The binder covers a surface of an OsmC family protein from Lactobacillaceae that is formed by two helical stretches, their adjoining loops and the amino terminus. Hydrophobic side chains lie there among polar and charged ones.

The target sequence is MSEYLVKSEYTGEPWAVQNVTRDHEFFAGESDGRGGQDAGPNPVEYLAGAVNSCIAISEAMIVNHNSLDVSNFKIETRAFTRDLGHGKSDVNAMRIRISFDSDMTGDEQQKFLDHVLQVSTVYQTLAKNVEMEVKIV

The starting design, a 71-residue minibinder, is GGKGMTLAKLQRMARSIVKQIEEYLRYKAEAEAKGLEKEPEIADKLAWMKNFTIGNIGLNLDLIEIYLANQ

This is the structural model for those sequences.
Amino acid sequence: MSEYLVKSEYTGEPWAVQNVTRDHEFFAGESDGRGGQDAGPNPVEYLAGAVNSCIAISEAMIVNHNSLDVSNFKIETRAFTRDLGHGKSDVNAMRIRISFDSDMTGDEQQKFLDHVLQVSTVYQTLAKNVEMEVKIV
Amino acid sequence: GGKGMTLAKLQRMARSIVKQIEEYLRYKAEAEAKGLEKEPEIADKLAWMKNFTIGNIGLNLDLIEIYLANQ
């Protein structure tokens, strides 16, 4: 079992949070239109970025270890929130669009993508409760 | 879509998987010789190497099935 530690601290600036993991520092915030000072991506944007990063790293490992002809791998994710009432909300859906260059057929590309998603920890975790629509474009 | 996987490409992938198995077994044997196989970081790497290789076997099988279905 692997363990991951992230330490976070509200900076005192609306709405800026400093995050640190190992030697990496990153900031979360909120846009000007939502009352913040745009100190960084908001938490929903980080969630989408984590999904994209997990898929991209998984893709790269599979391609390199198996000498597959896949290049120019790109991911765009749109995340949607729903209102649960009384100030509550969650992310209920993600629309993920993936493109890459390959000499595989469409059916082979779909099997490749399915495998990439199966080994993508963050994707699999979210897919338990978030409606995931993934397409090759 | 491209032209699809060839038998030669499927064989190359299968050979790469055999190499992945060999690397796992070598790393495992080295860890056992040093009595380190149960150290958390080493145990995690062993599990990852094994499971990742098994997953790649599954992908190779799926691509072979598509190949055969199109013959």
């Amino acid at each position: 079992m692997s363990e991951y530690l992230v330490k976070s601290e509200y900076t005192g600036e609306p709405w800026a949070v400093q995050n640190v993991t190992r030697d990496h520092e990153f900031f979360a915030g909120e846009s000007d239109g939502r009352g913040g000072q745009d100190a960084g991506p908001n938490p929903v944007e980080y969630l989408a970025g984590a999904v994209n990063s997990c898929i991209a790293i998984s893709e790269a490992m599979i391609v390199n270890h198996n000498s597959l002809d896949v290049s120019n791998f790109k991911i765009e994710t749109r995340a949607f929130t729903r209102d649960l009432g009384h100030g509550k909300s969650d992310v209920n859906a993600m629309r993920i669009r993936i493109s890459f260059d390959s000499d595989m057929t469409g059916d082979e590309q779909q099997k490749f993508l399915d495998h990439v998603l199966q080994v993508s920890t963050v994707y699999q975790t979210l897919a338990k409760n978030v409606e995931m629509e993934v397409k090759i474009v | 879509g491209g032209k699809g996987m060839t038998l030669a490409k499927l064989q190359r992938m299968a050979r790469s998987i055999v190499k992945q198995i060999e690397e796992y077994l070598r790393y495992k044997a080295e860890a056992e010789a040093k009595g380190l196989e149960k150290e958390p970081e080493i145990a995690d790497k062993l599990a990852w190497m094994k499971n990742f290789t098994i997953g790649n076997i599954g992908l190779n099988l799926d691509l072979i099935e598509i190949y055969l279905a199109n013959q």

All structures here are computer models, and all effects on binding are predicted from them rather than measured. Each mutant is compared with the baseline, the best design up to that point.

The first substitution is E23Y, in the binder's first helix. The starting design has no reliable placement on the target, so the original contacts of E23, as of all its residues, are unknown. In this mutant, the binder's predicted hold on the target is essentially unchanged. The tyrosine finds no consistent partner.

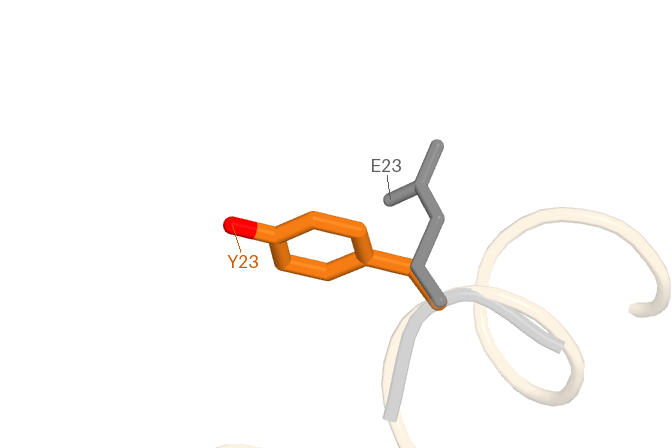
E23Y, with the old side chain in gray and the new in orange; target residues, blue in these close-ups, are too distant to be drawn. These views use one predicted model apiece and draw its polar contacts as dashes; only those that persist from model to model count as bonds in the text.

L59T puts a small polar residue in place of a leucine in the second helix. Predicted binding declines. The mutant has no dependable pose either, though the loss of hydrophobic surface is a possible cause.

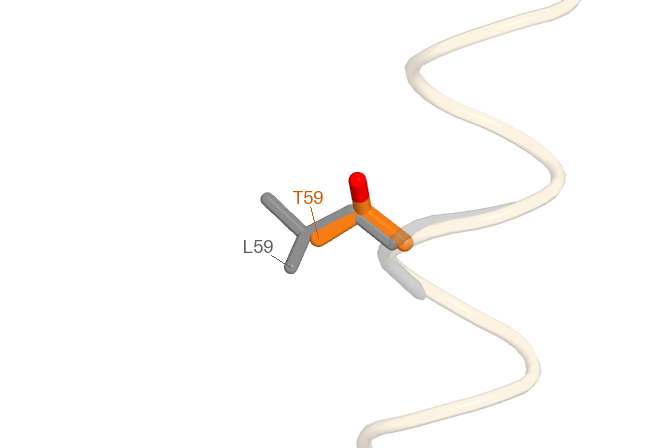
L59T, with the old binder laid onto the new pose and no target residue near enough to draw.

N56L exchanges an amide for a hydrophobic side chain in the same helix. The modelled mutant seems to bind less strongly than the baseline. Its placement remains uncertain, but leucine would forfeit any hydrogen bonds the asparagine side chain makes.

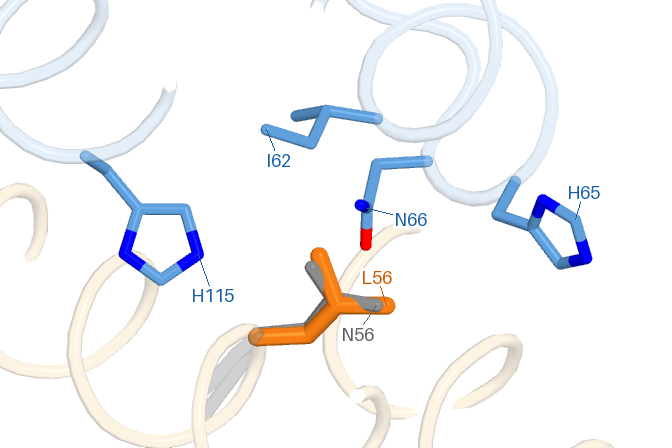
N56L with target residues I62, H65, N66 and H115.

G2N adds a side chain to the binder's amino-terminal loop. The computed grip on the target stays about the same. N2 hydrogen-bonds to the backbone of target S102 and M104, evidently to little advantage.

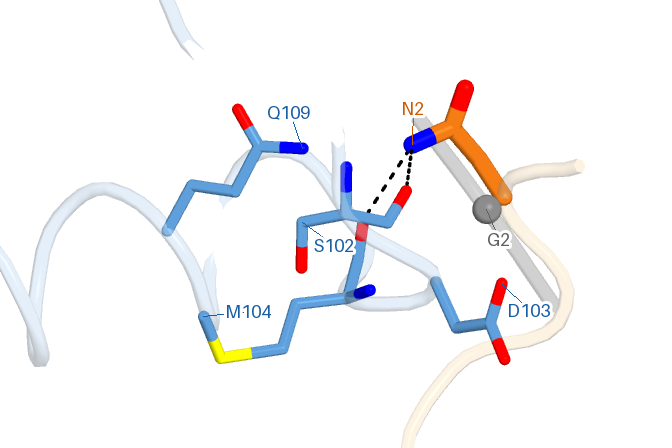
G2N with target residues S102, D103, M104 and Q109.

M5S shortens a hydrophobic side chain in that loop to a polar one. The predicted effect on binding is downward. No trustworthy pose emerges, so lost nonpolar packing is only a tentative explanation.

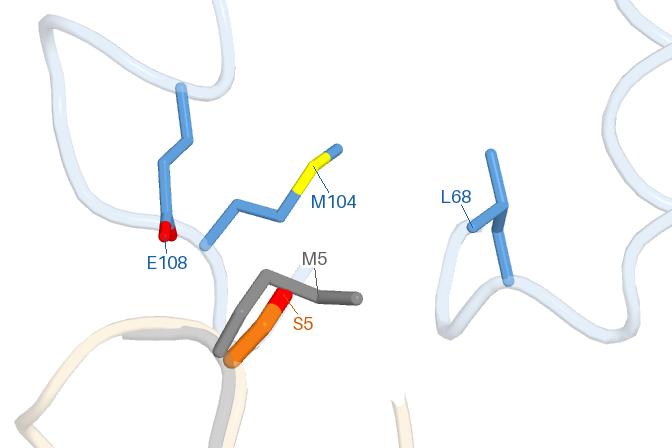
M5S with target residues L68, M104 and E108.

D44E lengthens an acidic side chain in the second helix. This mutant is expected to bind about as strongly as the baseline. E44 rests against target S2 and hydrogen-bonds to it, but a contact with a probably mobile chain end may be worth little.

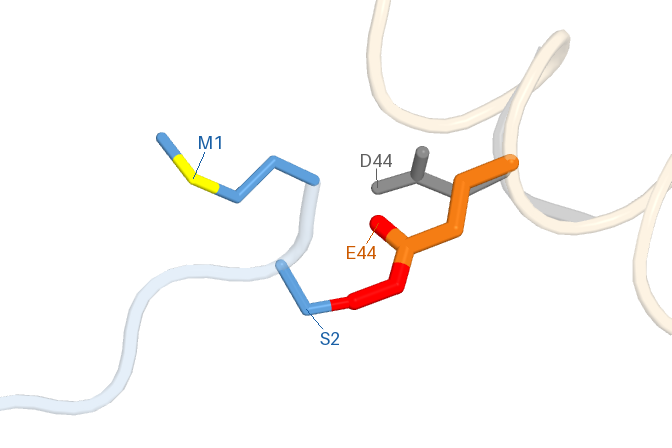
D44E with target residues M1 and S2.

K3R exchanges one positive residue for another in the amino-terminal loop. The binder's predicted hold is much as before. The pose is still unresolved, and the starting design remains the baseline.

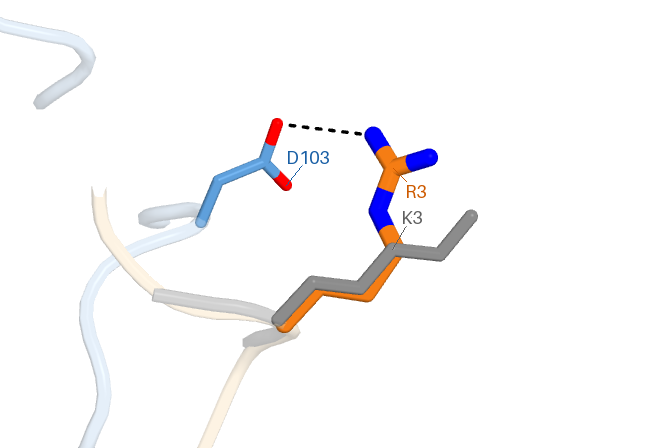
K3R with target residue D103.

K9Q replaces a lysine in the first helix with a neutral amide. Predicted binding rises, and the mutant becomes the baseline. The binder now has a credible pose, in which Q9 hydrogen-bonds to target D69 and D103. Lysine might seem the natural partner for aspartates, but the shorter glutamine may fit their geometry better.

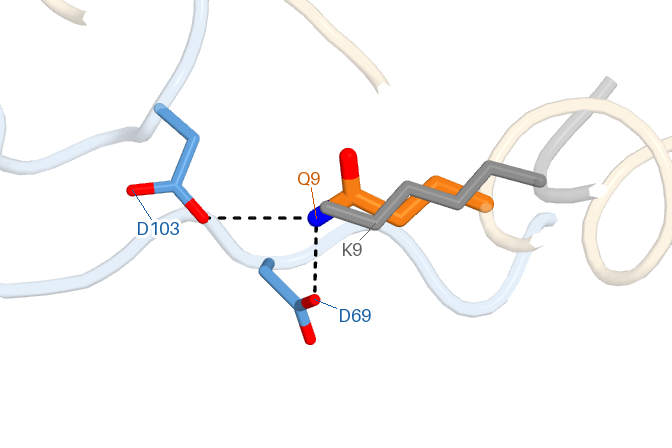
K9Q with target residues D69 and D103.

R12F alters a first-helix arginine that forms a salt bridge with target D69, lies against S67 and hydrogen-bonds to its backbone. The mutant appears, in the model, to bind less strongly than the baseline. It has no reliable pose, probably because phenylalanine offers neither the charge nor the hydrogen-bond donors suited to this polar loop.

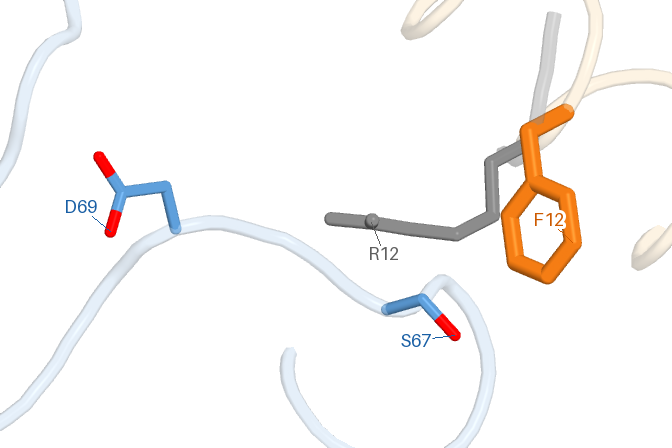
R12F with target residues S67 and D69.

L59F enlarges the second-helix leucine, which in the baseline nestles against target K111, F112 and H115. The binder's predicted hold is stronger, and the substitution is kept alongside K9Q. F59 retains those neighbors and also reaches target I62 and L68. The ring presumably fills this largely hydrophobic patch more completely, consistent with the earlier decline with threonine.

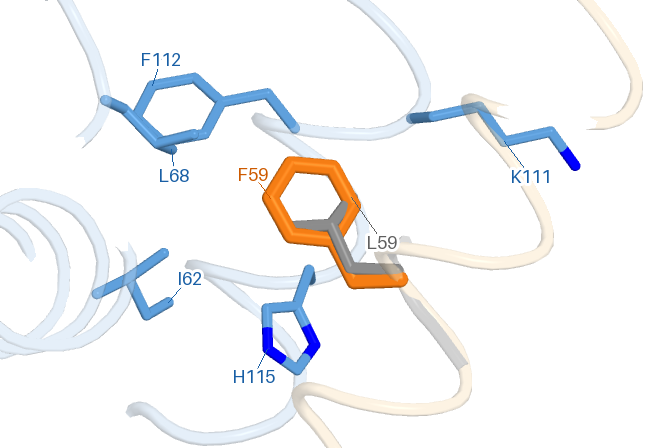
L59F with target residues I62, L68, K111, F112 and H115.

N60L changes the next residue, an asparagine with no persistent target contact. Predicted binding climbs sharply, and the baseline now carries K9Q, L59F and N60L. L60 has no persistent target contact either, so the contacts do not explain the gain. Leucine favors helices more than asparagine does, and it may steady the helix presenting F59 or improve the binder's own packing.

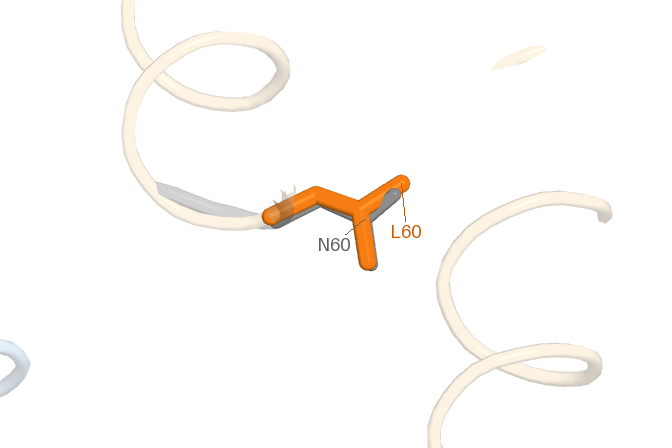
N60L, with no target residue close enough to be shown.

L68K places a charge near the end of the binder's second helix, where the leucine makes no lasting contact with the target. The mutant is predicted to bind about as strongly as the baseline and is not retained. K68 likewise stays clear of the target, and although F59 loses touch with target I62, the cost appears negligible.

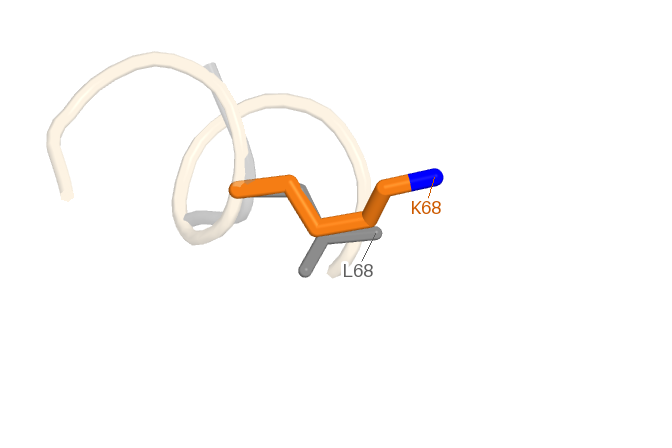
L68K, with no target residue within drawing distance.

F59D substitutes a short acid for the ring that contacts target I62, L68, K111, F112 and H115. The computed hold on the target is far weaker, and the binder can no longer be placed with confidence. Aspartate probably both leaves the patch unfilled and brings a charge into nonpolar surroundings.

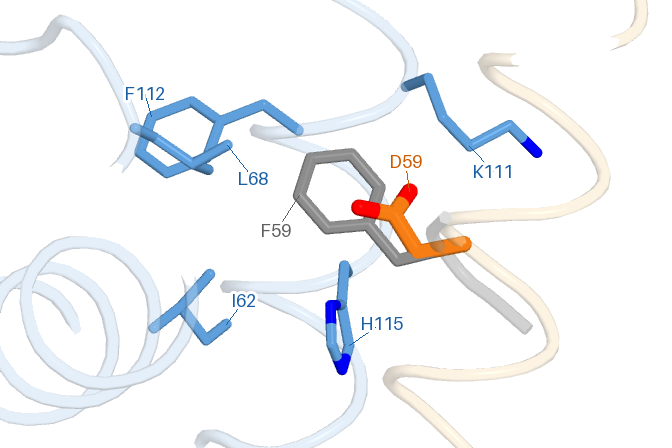
F59D with target residues I62, L68, K111, F112 and H115.

F59R replaces the same ring, and its packing on that patch, with a long basic side chain. Predicted binding falls steeply, again without a dependable pose. Since both charges fare badly, and threonine trails leucine, the site appears to require hydrophobic bulk rather than length alone.

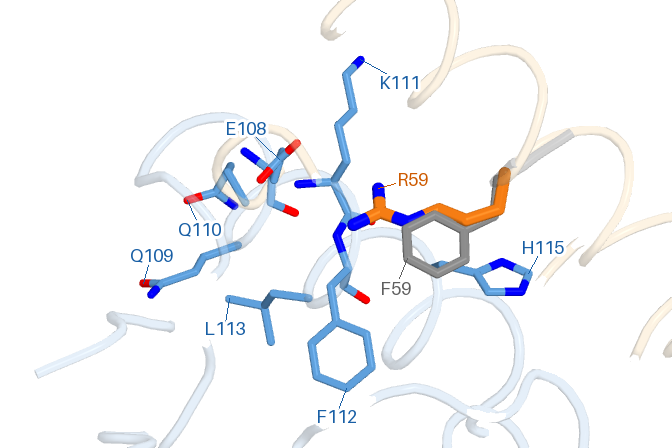
F59R laid onto the earlier design's pose, with target residues E108 to L113 and H115.

Q20L alters a first-helix glutamine that lies against target H65 and hydrogen-bonds to its backbone and to N66. The modelled mutant seems to bind much less strongly than the baseline. L20 still touches H65 but cannot make those bonds. Binder S16 picks up a bond to the H65 backbone, while Q9 loses its bond to target D69 and R12 its contacts with target S67. The glutamine may therefore help align the whole helix along the target.

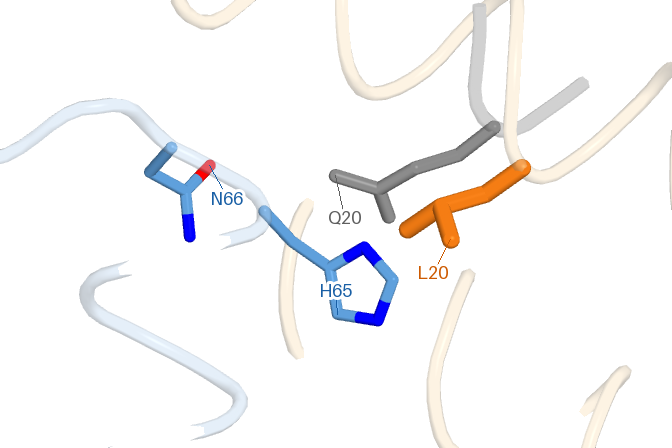
Q20L with target residues H65 and N66.

M5L changes the loop methionine, which packs against target M104 and E108 and hydrogen-bonds to E108 through its backbone. The predicted hold is about the same, so methionine stays. L5 preserves these contacts, while Q9 switches from target D69 to D103 and binder M13 loses contact with target L68. Together with the decline for serine, this suggests that a sizeable nonpolar side chain suffices here.

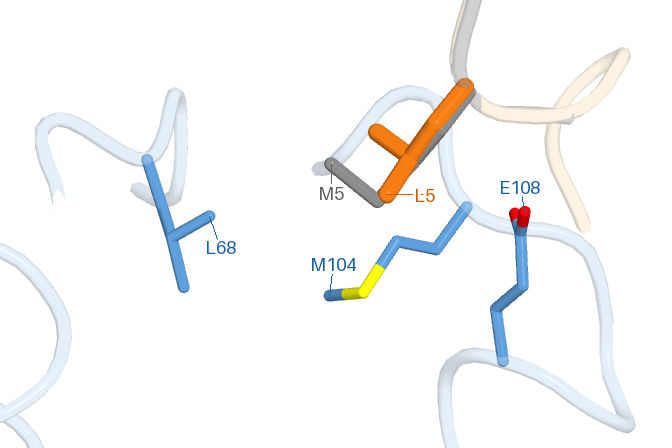
M5L with target residues L68, M104 and E108.

The best design overall carries K9Q, L59F and N60L. It has a confidently modelled interface and is predicted to bind far better than the starting design.

Its sequence is GGKGMTLAQLQRMARSIVKQIEEYLRYKAEAEAKGLEKEPEIADKLAWMKNFTIGNIGFLLDLIEIYLANQ

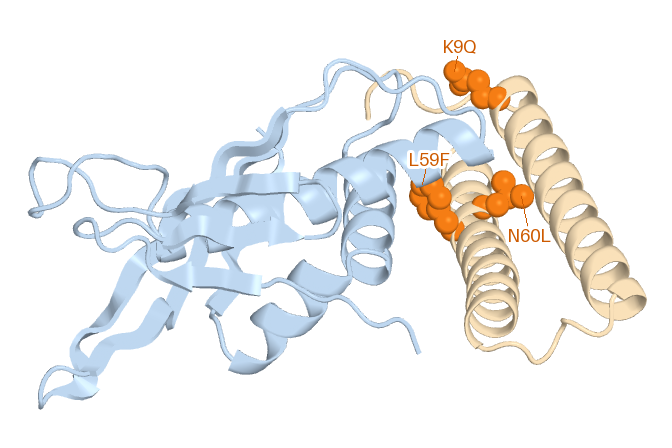
The final complex, with the target in pale blue, the binder in pale orange and the side chains that differ from the start as orange spheres.

For this target, the predictions favor a hydrophobic anchor beside a strip of polar contacts. The anchor is binder position 59, where phenylalanine, the best residue tried, meets target I62, L68, K111, F112 and H115. The strip runs along the binder's first helix, with glutamine at 9 for target D69, arginine at 12 for S67 and D69, and glutamine at 20 for H65 and N66. Asparagine is preferred to leucine at 56, where it hydrogen-bonds to target N66 and H115 in the final model. Position 5 suits methionine or leucine against target M104, and position 60 favors leucine despite having no steady target contact. Binder W48 and F52 add packing around target M61, though neither is tested by substitution.

The predictions disfavor charged or small polar residues at 59, serine at 5, and hydrophobic replacements for the hydrogen-bonding side chains at 12, 20 and 56. The substitutions tried at 2, 3, 23, 44 and 68 offer little expected gain, even where the new side chain hydrogen-bonds to the target.